# Side-chain swaps in a nanobody against a CPCC domain protein

The target was a cysteine-rich CPCC domain-containing protein.

Target sequence: MDTLARVRCLCCGFKTLDIPDSLGLCPVCWWQDDGQDDSDADVVRGTVNGELSLAEARNNFQVYGAAHQRFVSHVRKPLAVEV

Starting nanobody, numbered sequentially along the chain: EVQLVESGGGLVQPGGSLRLSCAASGFTISNDLMYWVRQAPGKGLEWVATINGKKGTIYYVDSVKGRFTISRDNAKKSLYLQMNSLRAEDTAVYYCARIRESGGGPSDSLEAILYRGQGTLVTVSS

Computed backbone of the complex, before any changes:
């Protein structure tokens, strides 16, 4: 991975994604980038992230280390290059 | 309810062009994320392009930047992919797609999270 501009996950803030809005699954928090951002962070879209809004996922990350408590076993710590 | 129908595929020589169309119904494409994805023979589904109708933003996989252009026509409820400077590596079935309304949660499998049409075959061969 030599020239890619890494994109920050909007849930956890680490540079885990390749392209914005394009369904990247963050390995650090398990948020799936469905195009939700600060402008609609409180909206529950009901699709790939289920009942989670981005705002709720961010709060969950601060508390549990994942976008939802149920994802704690799926996630990993960020890599040095992802900070 | 939701329908996506792709068309415009065919056989072209390297360096040629094709314009793919996607007829959409059952939702409003102007305010929704839409994708083009493709599947090469014997391979999995690959993301190609994103259009965010609400934000007006567009993204491409690096291998097609400068050659492919995604666009939409809201009045015709249609999504397009203009493909120029085609290469043999672009040979695939092309699908327009959107996120499934009832999925199994987050996944790194595009097949699990995307609703797509039947596809249209593009063959780039000399």
């Amino acid at each position: 991975m030599d020239t890619l501009a890494r994109v920050r996950c909007l849930c956890c803030g680490f540079k885990t994604l390749d392209i914005p809005d394009s369904l990247g699954l963050c390995p650090v928090c398990w948020w799936q980038d469905d195009g939700q951002d600060d402008s609609d962070a409180d909206v529950v879209r009901g699709t790939v992230n289920g009942e989670l809004s981005l705002a709720e996922a961010r709060n969950n990350f601060q508390v549990y280390g994942a976008a939802h408590q149920r994802f704690v076993s799926h996630v990993r710590k960020p890599l040095a290059v992802e900070v | 309810e939701v329908q996506l129908v792709e068309s415009g595929g065919g056989l072209v020589q390297p360096g040629g062009s094709l314009r793919l169309s996607c007829a959409a119904s059952g939702f409003t494409i102007s305010n929704d994320l839409m994708y083009w994805v493709r599947q090469a023979p014997g391979k999995g589904l690959e993301w190609v392009a994103t259009i965010n109708g609400k934000k007006g933003t567009i993204y491409y996989v690096d291998s097609v930047k400068g050659r492919f252009t995604i666009s939409r026509d809201n009045a015709k409820k249609s999504l397009y992919l203009q493909m120029n400077s085609l290469r043999a590596e672009d040979t695939a079935v092309y699908y327009c797609a959107r996120i499934r309304e009832s999925g199994g949660g987050p996944s790194d499998s595009l097949e699990a999270i995307l609703y797509r049409g039947q596809g249209t075959l593009v063959t780039v061969s000399s």

All structures and binding effects described here were predicted by computation, and none was measured.

Trial 1. Predicted affinity for the Y59N variant stayed about the same. In the binder's CDR2, Tyr59 had rested against target Ile19, Pro20 and Asp21, and the smaller asparagine still reached Ile19 and Pro20. Nearby, binder Thr50 moved its hydrogen bond from target Ser22 to the Asp21 backbone, and binder Lys55 lost its salt bridge to Asp21. The aromatic ring seemed dispensable, but the starting design remained the running best.

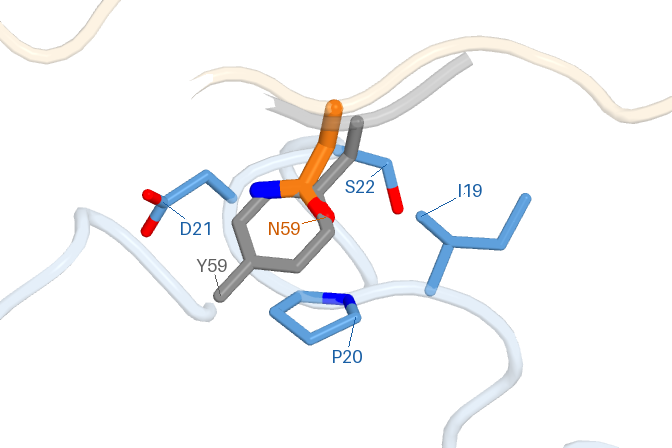
Y59N beside target Ile19, Pro20, Asp21 and Ser22, with the old side chain in gray, the new one in orange and target residues in blue. These views use one predicted model apiece and draw its polar contacts as dashes; the text counts only contacts that most of the models share.

Trial 2. The E101D variant's modelled grip was about as tight as before. Both acids at this CDR3 position only grazed target Gly46 and Thr47, so shortening the side chain probably had little to disturb. The swap was not kept.

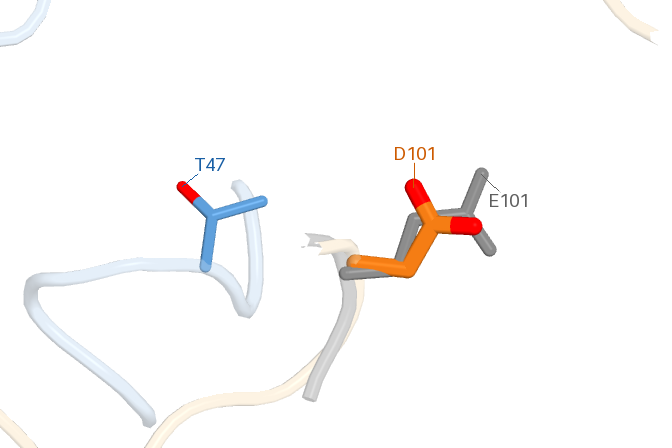
E101D near target Thr47.

Trial 3. The Y35G variant was expected to bind far more weakly than the running best. Tyr35 in CDR1 had hydrogen-bonded to the backbone of target Asp21 and lain against Leu23. With glycine, no reliable complex emerged, plausibly because removing the side chain left a cavity and an unpartnered backbone group.

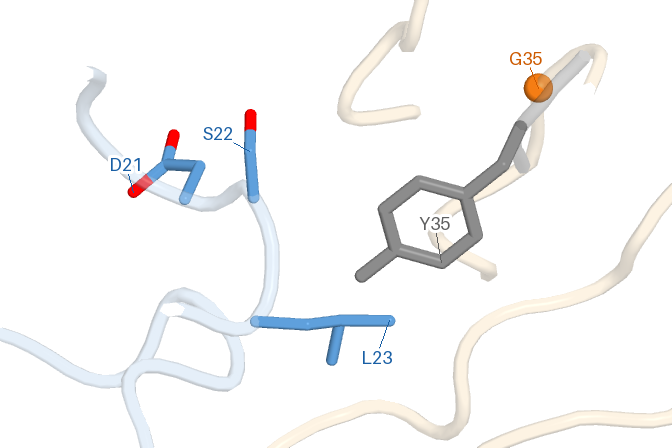
Y35G laid onto the earlier design's pose, with target Asp21, Ser22 and Leu23.

Trial 4. For the T50Q variant, computed binding was weaker than that of the running best. Thr50 in CDR2 had touched target Asp21 and hydrogen-bonded to Ser22. Glutamine bonded instead to the target backbone at Pro20 and Asp21, while binder Tyr59 lost contact with Asp21. The new bonds may not have repaid the cost of fitting a longer, more flexible side chain.

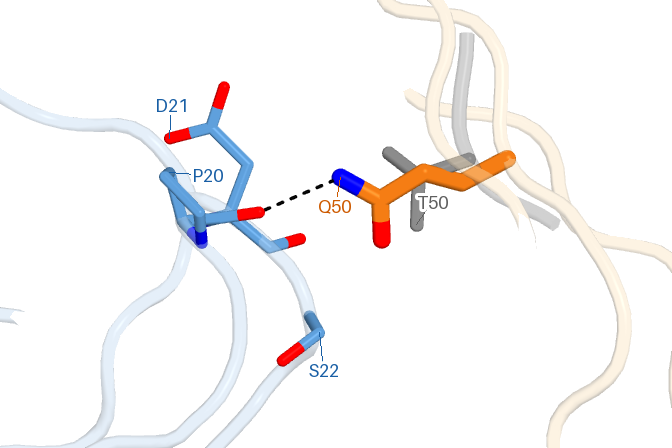
T50Q beside target Pro20, Asp21 and Ser22.

Trial 5. The K55L swap greatly weakened predicted affinity. Lys55 in CDR2 had formed salt bridges with target Asp21 and Asp37, and the variant could not be placed with confidence. Leucine offered these acids neither charge nor hydrogen bonds, a likely reason for the loss.

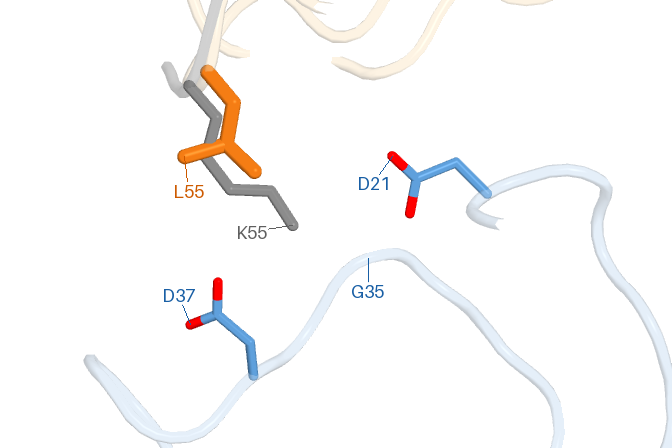
K55L with target Asp21, Gly35 and Asp37.

Trial 6. Predicted affinity for the I99L variant went up. Ile99 in CDR3 had contacted target Leu23, Asp34 and Thr47, and leucine kept these while also reaching Val48. Hydrogen bonds appeared between binder Thr57 and target Asp21, and between the backbones of binder Ser102 and target Gly46. Moving the side chain's branch one carbon outward apparently improved the fit. This variant became the running best.

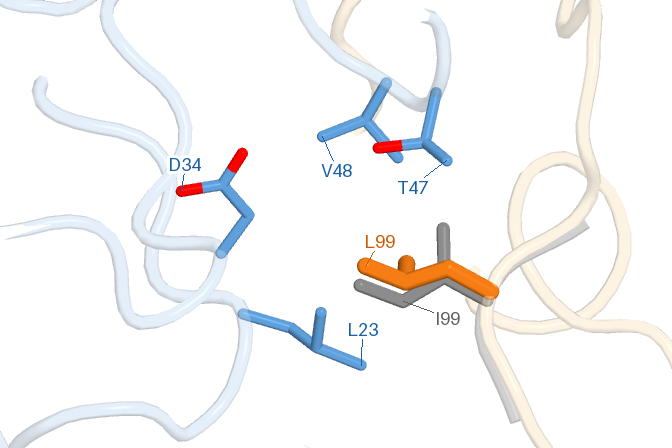
I99L among target Leu23, Asp34, Thr47 and Val48.

Trial 7. With L33R and L110R together, the modelled grip was far looser than before. Leu33 in CDR1 had leaned on target Asp34, and Leu110 in CDR3 had brushed target Leu23. The variant had no dependable binding pose. Arginine might have been too long at position 33 or too polar at 110, but the pair could not show which swap was responsible.

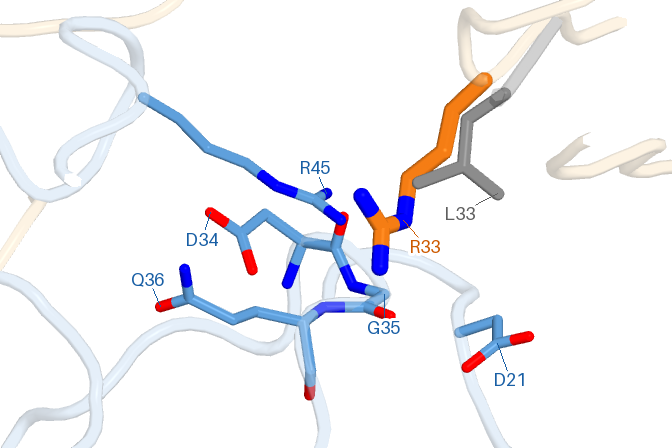
L33R superimposed on the earlier design's pose, near target Asp21, Asp34 and Arg45.

Trial 8. The variant carrying L33S and D108N was expected to bind more strongly than the running best. Binder Ser33 only skimmed target Asp21 and Asp34, giving up leucine's packing on Asp34, while position 108 in CDR3 stayed in marginal contact with target Leu25. Elsewhere, framework Asp62 gained a salt bridge to target Arg6, and binder Leu110 settled against target Leu23. Binder Thr50 shifted its hydrogen bond from target Ser22 to the Asp21 backbone, as binder Lys55 and Thr57 lost their bonds to Asp21. The interface seemed to have resettled, though neither swap could be credited alone. Both were carried forward.

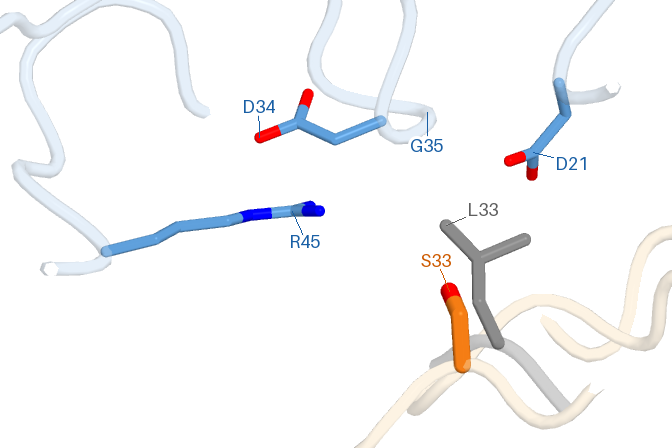
L33S near target Asp21, Asp34, Gly35 and Arg45.

Trial 9. For the Y59K variant, computed binding was far weaker than that of the running best. Where tyrosine had covered target Ile19, Pro20 and Asp21, lysine scarcely reached the latter two. Binder Thr50 stopped packing against Asp21, and the salt bridge from binder Asp62 to target Arg6 disappeared. Since asparagine had been tolerated, the positive charge or the lost packing was a likelier cause than the missing ring itself.

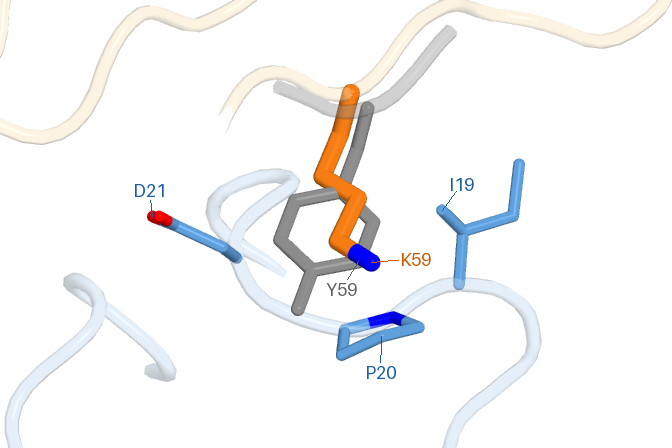
Y59K beside target Ile19, Pro20 and Asp21.

Trial 10. Combining Y35W with T50E sharply reduced predicted affinity. In the running best, binder Tyr35 lay against target Leu23, and binder Thr50 bonded to the backbone of target Asp21. No convincing complex was found after the swaps. Tryptophan may have crowded the site, or glutamate may have repelled Asp21, and these effects could not be separated.

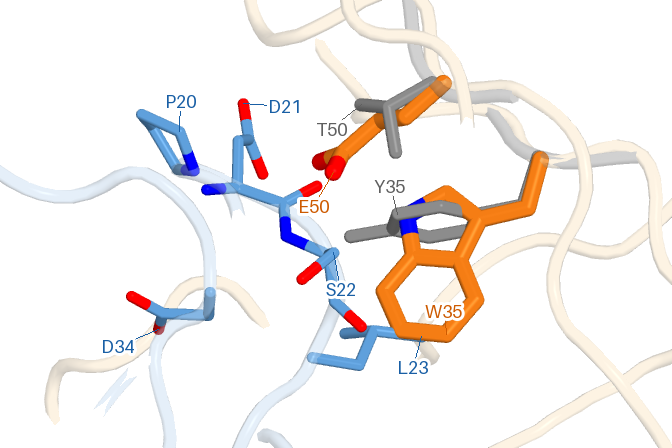
Y35W and T50E laid onto the earlier design's pose, with target Pro20 through Leu23 and Asp34.

Trial 11. Predicted affinity for the Y59E variant rose. Glutamate kept the packing against target Ile19 and Pro20 but not Asp21, and binder Asn52 gained a hydrogen bond to the backbone of target Gly35. Asparagine had made the same direct contacts without benefit in an earlier background, and lysine had fared badly, suggesting a preference for negative charge. No salt bridge from Glu59 appeared to explain that preference. The swap joined the running best.

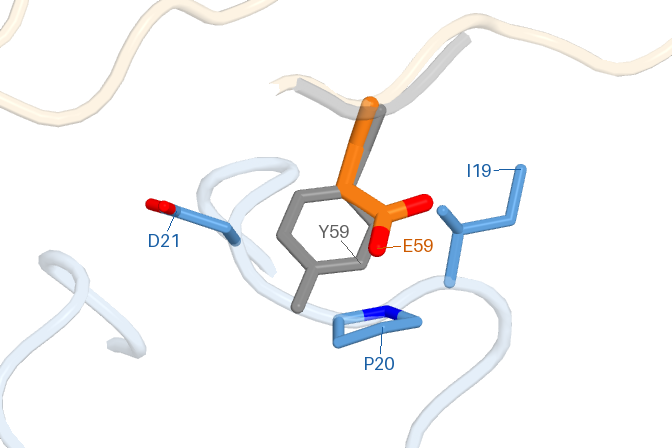
Y59E beside target Ile19, Pro20 and Asp21.

Trial 12. The N108I variant's modelled grip was neither clearly tighter nor looser. Binder Asn108 by now rested against target Leu25, and isoleucine did the same. A more hydrophobic side chain brought no evident advantage at this contact, so asparagine stayed.

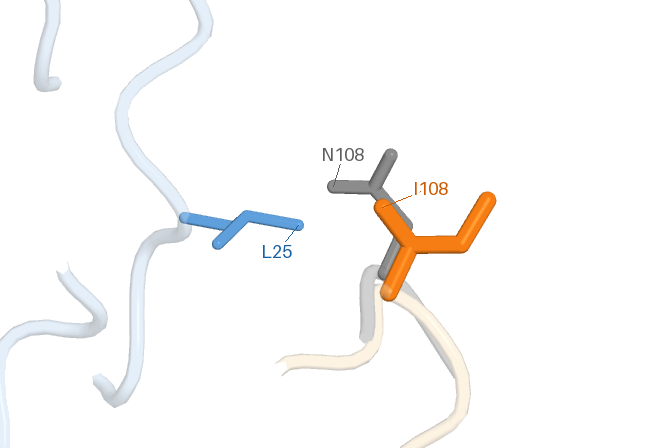
N108I next to target Leu25.

Trial 13. The variant with L99Q and L114F was expected to bind much more weakly than the running best. Both CDR3 leucines had pressed against target Leu23, with binder Leu99 also meeting target Thr47 and Val48. The variant's position on the target was uncertain. A polar amide in this hydrophobic cluster, a bulky ring, or both could have spoiled the fit.

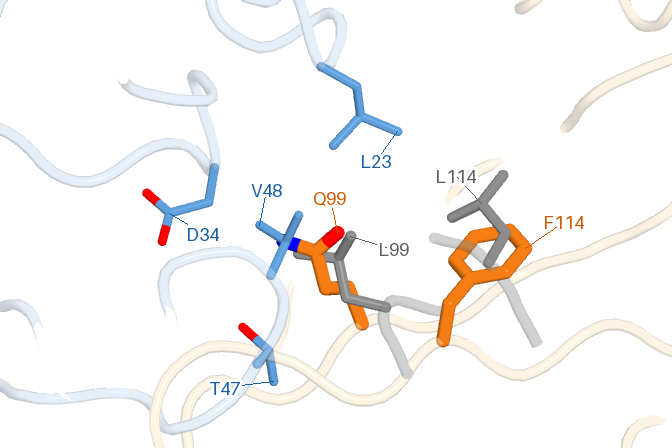
L99Q and L114F overlaid on the earlier design's pose, with target Leu23, Asp34, Thr47 and Val48.

Trial 14. For the T50R variant, computed binding fell far below that of the running best. Binder Thr50 had sat against target Asp21 and bonded to its backbone. Arginine could in principle have paired with that acid, yet it gave no reliable pose. Together with the glutamine result, this suggested that space mattered more here than complementary charge.

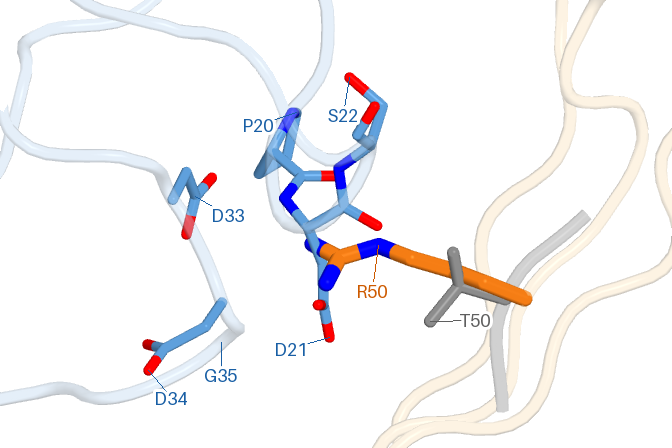
T50R laid onto the earlier design's pose, with target Pro20 through Ser22 and Asp33 through Gly35.

Trial 15. The P106F swap lowered predicted affinity by a wide margin. Pro106 in CDR3 had nestled against target Trp30 and Phe71. Phenylalanine reached only Phe71, and a new backbone hydrogen bond between binder Gly105 and target Val48 did not compensate. Proline's compact ring probably suited the aromatic pair and may also have held the loop in shape.

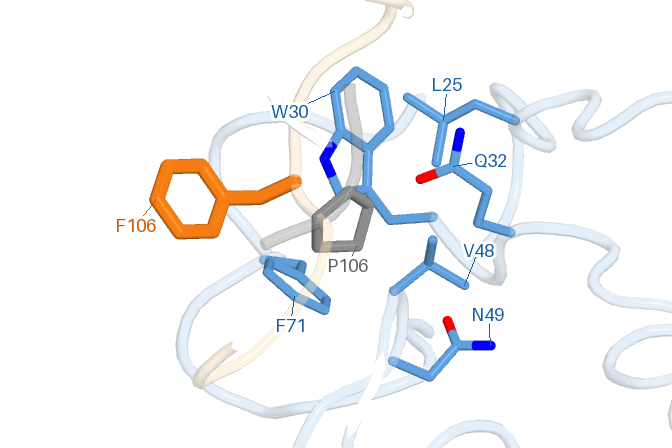
P106F with target Trp30, Phe71 and nearby residues including Val48.

Trial 16. Predicted affinity for the Y35L variant dropped steeply. Binder Tyr35 had lain against target Leu23, and with leucine the complex could not be modelled confidently. As glycine had also fared poorly, the site appeared to need tyrosine's shape or hydroxyl as well as a hydrophobic surface.

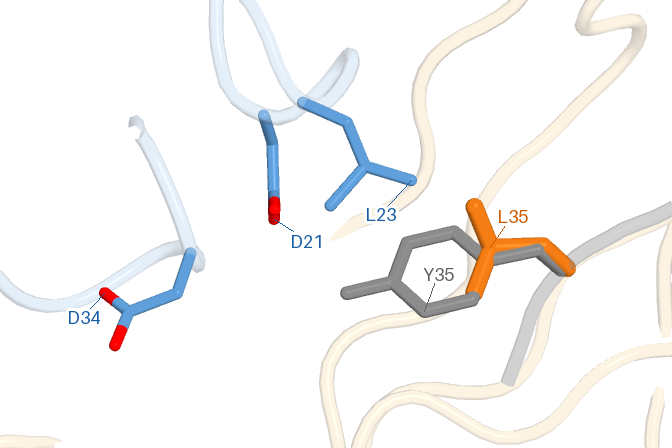
Y35L superimposed on the earlier design's pose, with target Asp21, Leu23 and Asp34.

Trial 17. The N52Q variant's modelled grip was much looser than before. Asn52 in CDR2 had hydrogen-bonded to target Asp21 and the Gly35 backbone. Glutamine carried the same amide but yielded no trustworthy pose, perhaps because its extra methylene pushed that group out of register with both partners.

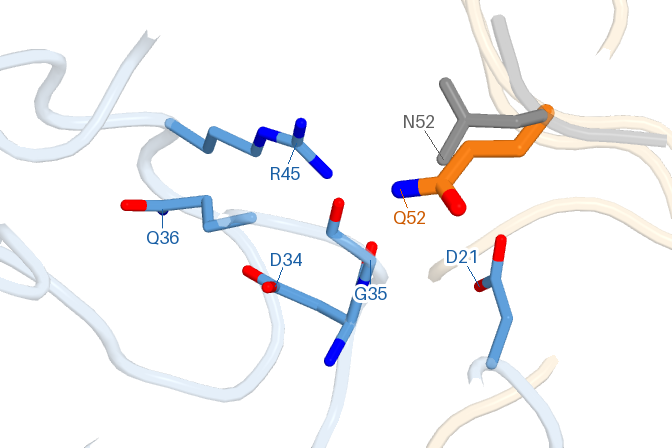
N52Q overlaid on the earlier design's pose, near target Asp21, Asp34 and Gly35.

Trial 18. The L114G variant was expected to show far weaker binding than the running best. Leu114 in CDR3 had helped enclose target Leu23, and no clear binding arrangement was found without it. Glycine presumably opened the hydrophobic cluster and may have loosened the loop.

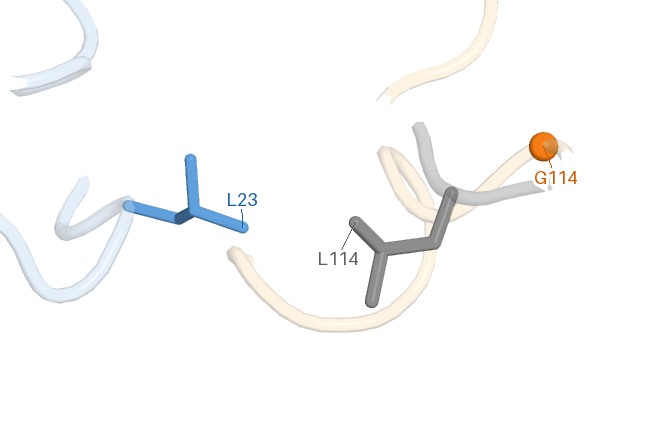
L114G next to target Leu23.

The overall best was the design from trial 11, carrying L33S, Y59E, I99L and D108N. It had a confidently modelled interface and was predicted to bind far better than the starting nanobody.

Final sequence: EVQLVESGGGLVQPGGSLRLSCAASGFTISNDSMYWVRQAPGKGLEWVATINGKKGTIEYVDSVKGRFTISRDNAKKSLYLQMNSLRAEDTAVYYCARLRESGGGPSNSLEAILYRGQGTLVTVSS

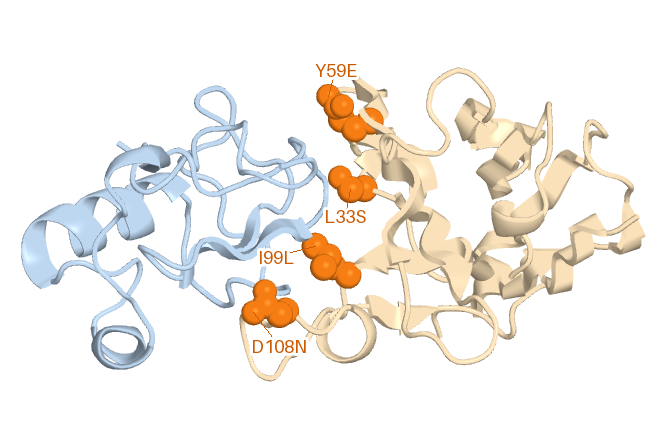
The whole final complex, with the target in pale blue, the binder in pale orange and the side chains that differ from the start as orange spheres.

The predictions favored a close hydrophobic enclosure of target Leu23, built from binder Tyr35, Leu99, Leu110, Ile113 and Leu114, with Leu99 and Ile113 extending to target Val48. They also favored proline at binder position 106, against target Trp30 and Phe71. The target's acidic region was best met by short polar side chains, binder Thr50 and Asn52, at Asp21 and by a positive one, binder Lys55, at Asp37. Glutamate was the best residue tried at binder position 59, beside target Ile19 and Pro20, while binder Asp62 paired with target Arg6. Binder positions 101 and 108 tolerated the swaps tried, and Ser33 was favored only as tested, alongside Asn108.

The changes to avoid in the binder, on these predictions, were longer side chains at 50 or 52, leucine at 55, lysine at 59, a bulky aromatic at 106, and the loss of Tyr35 or Leu114.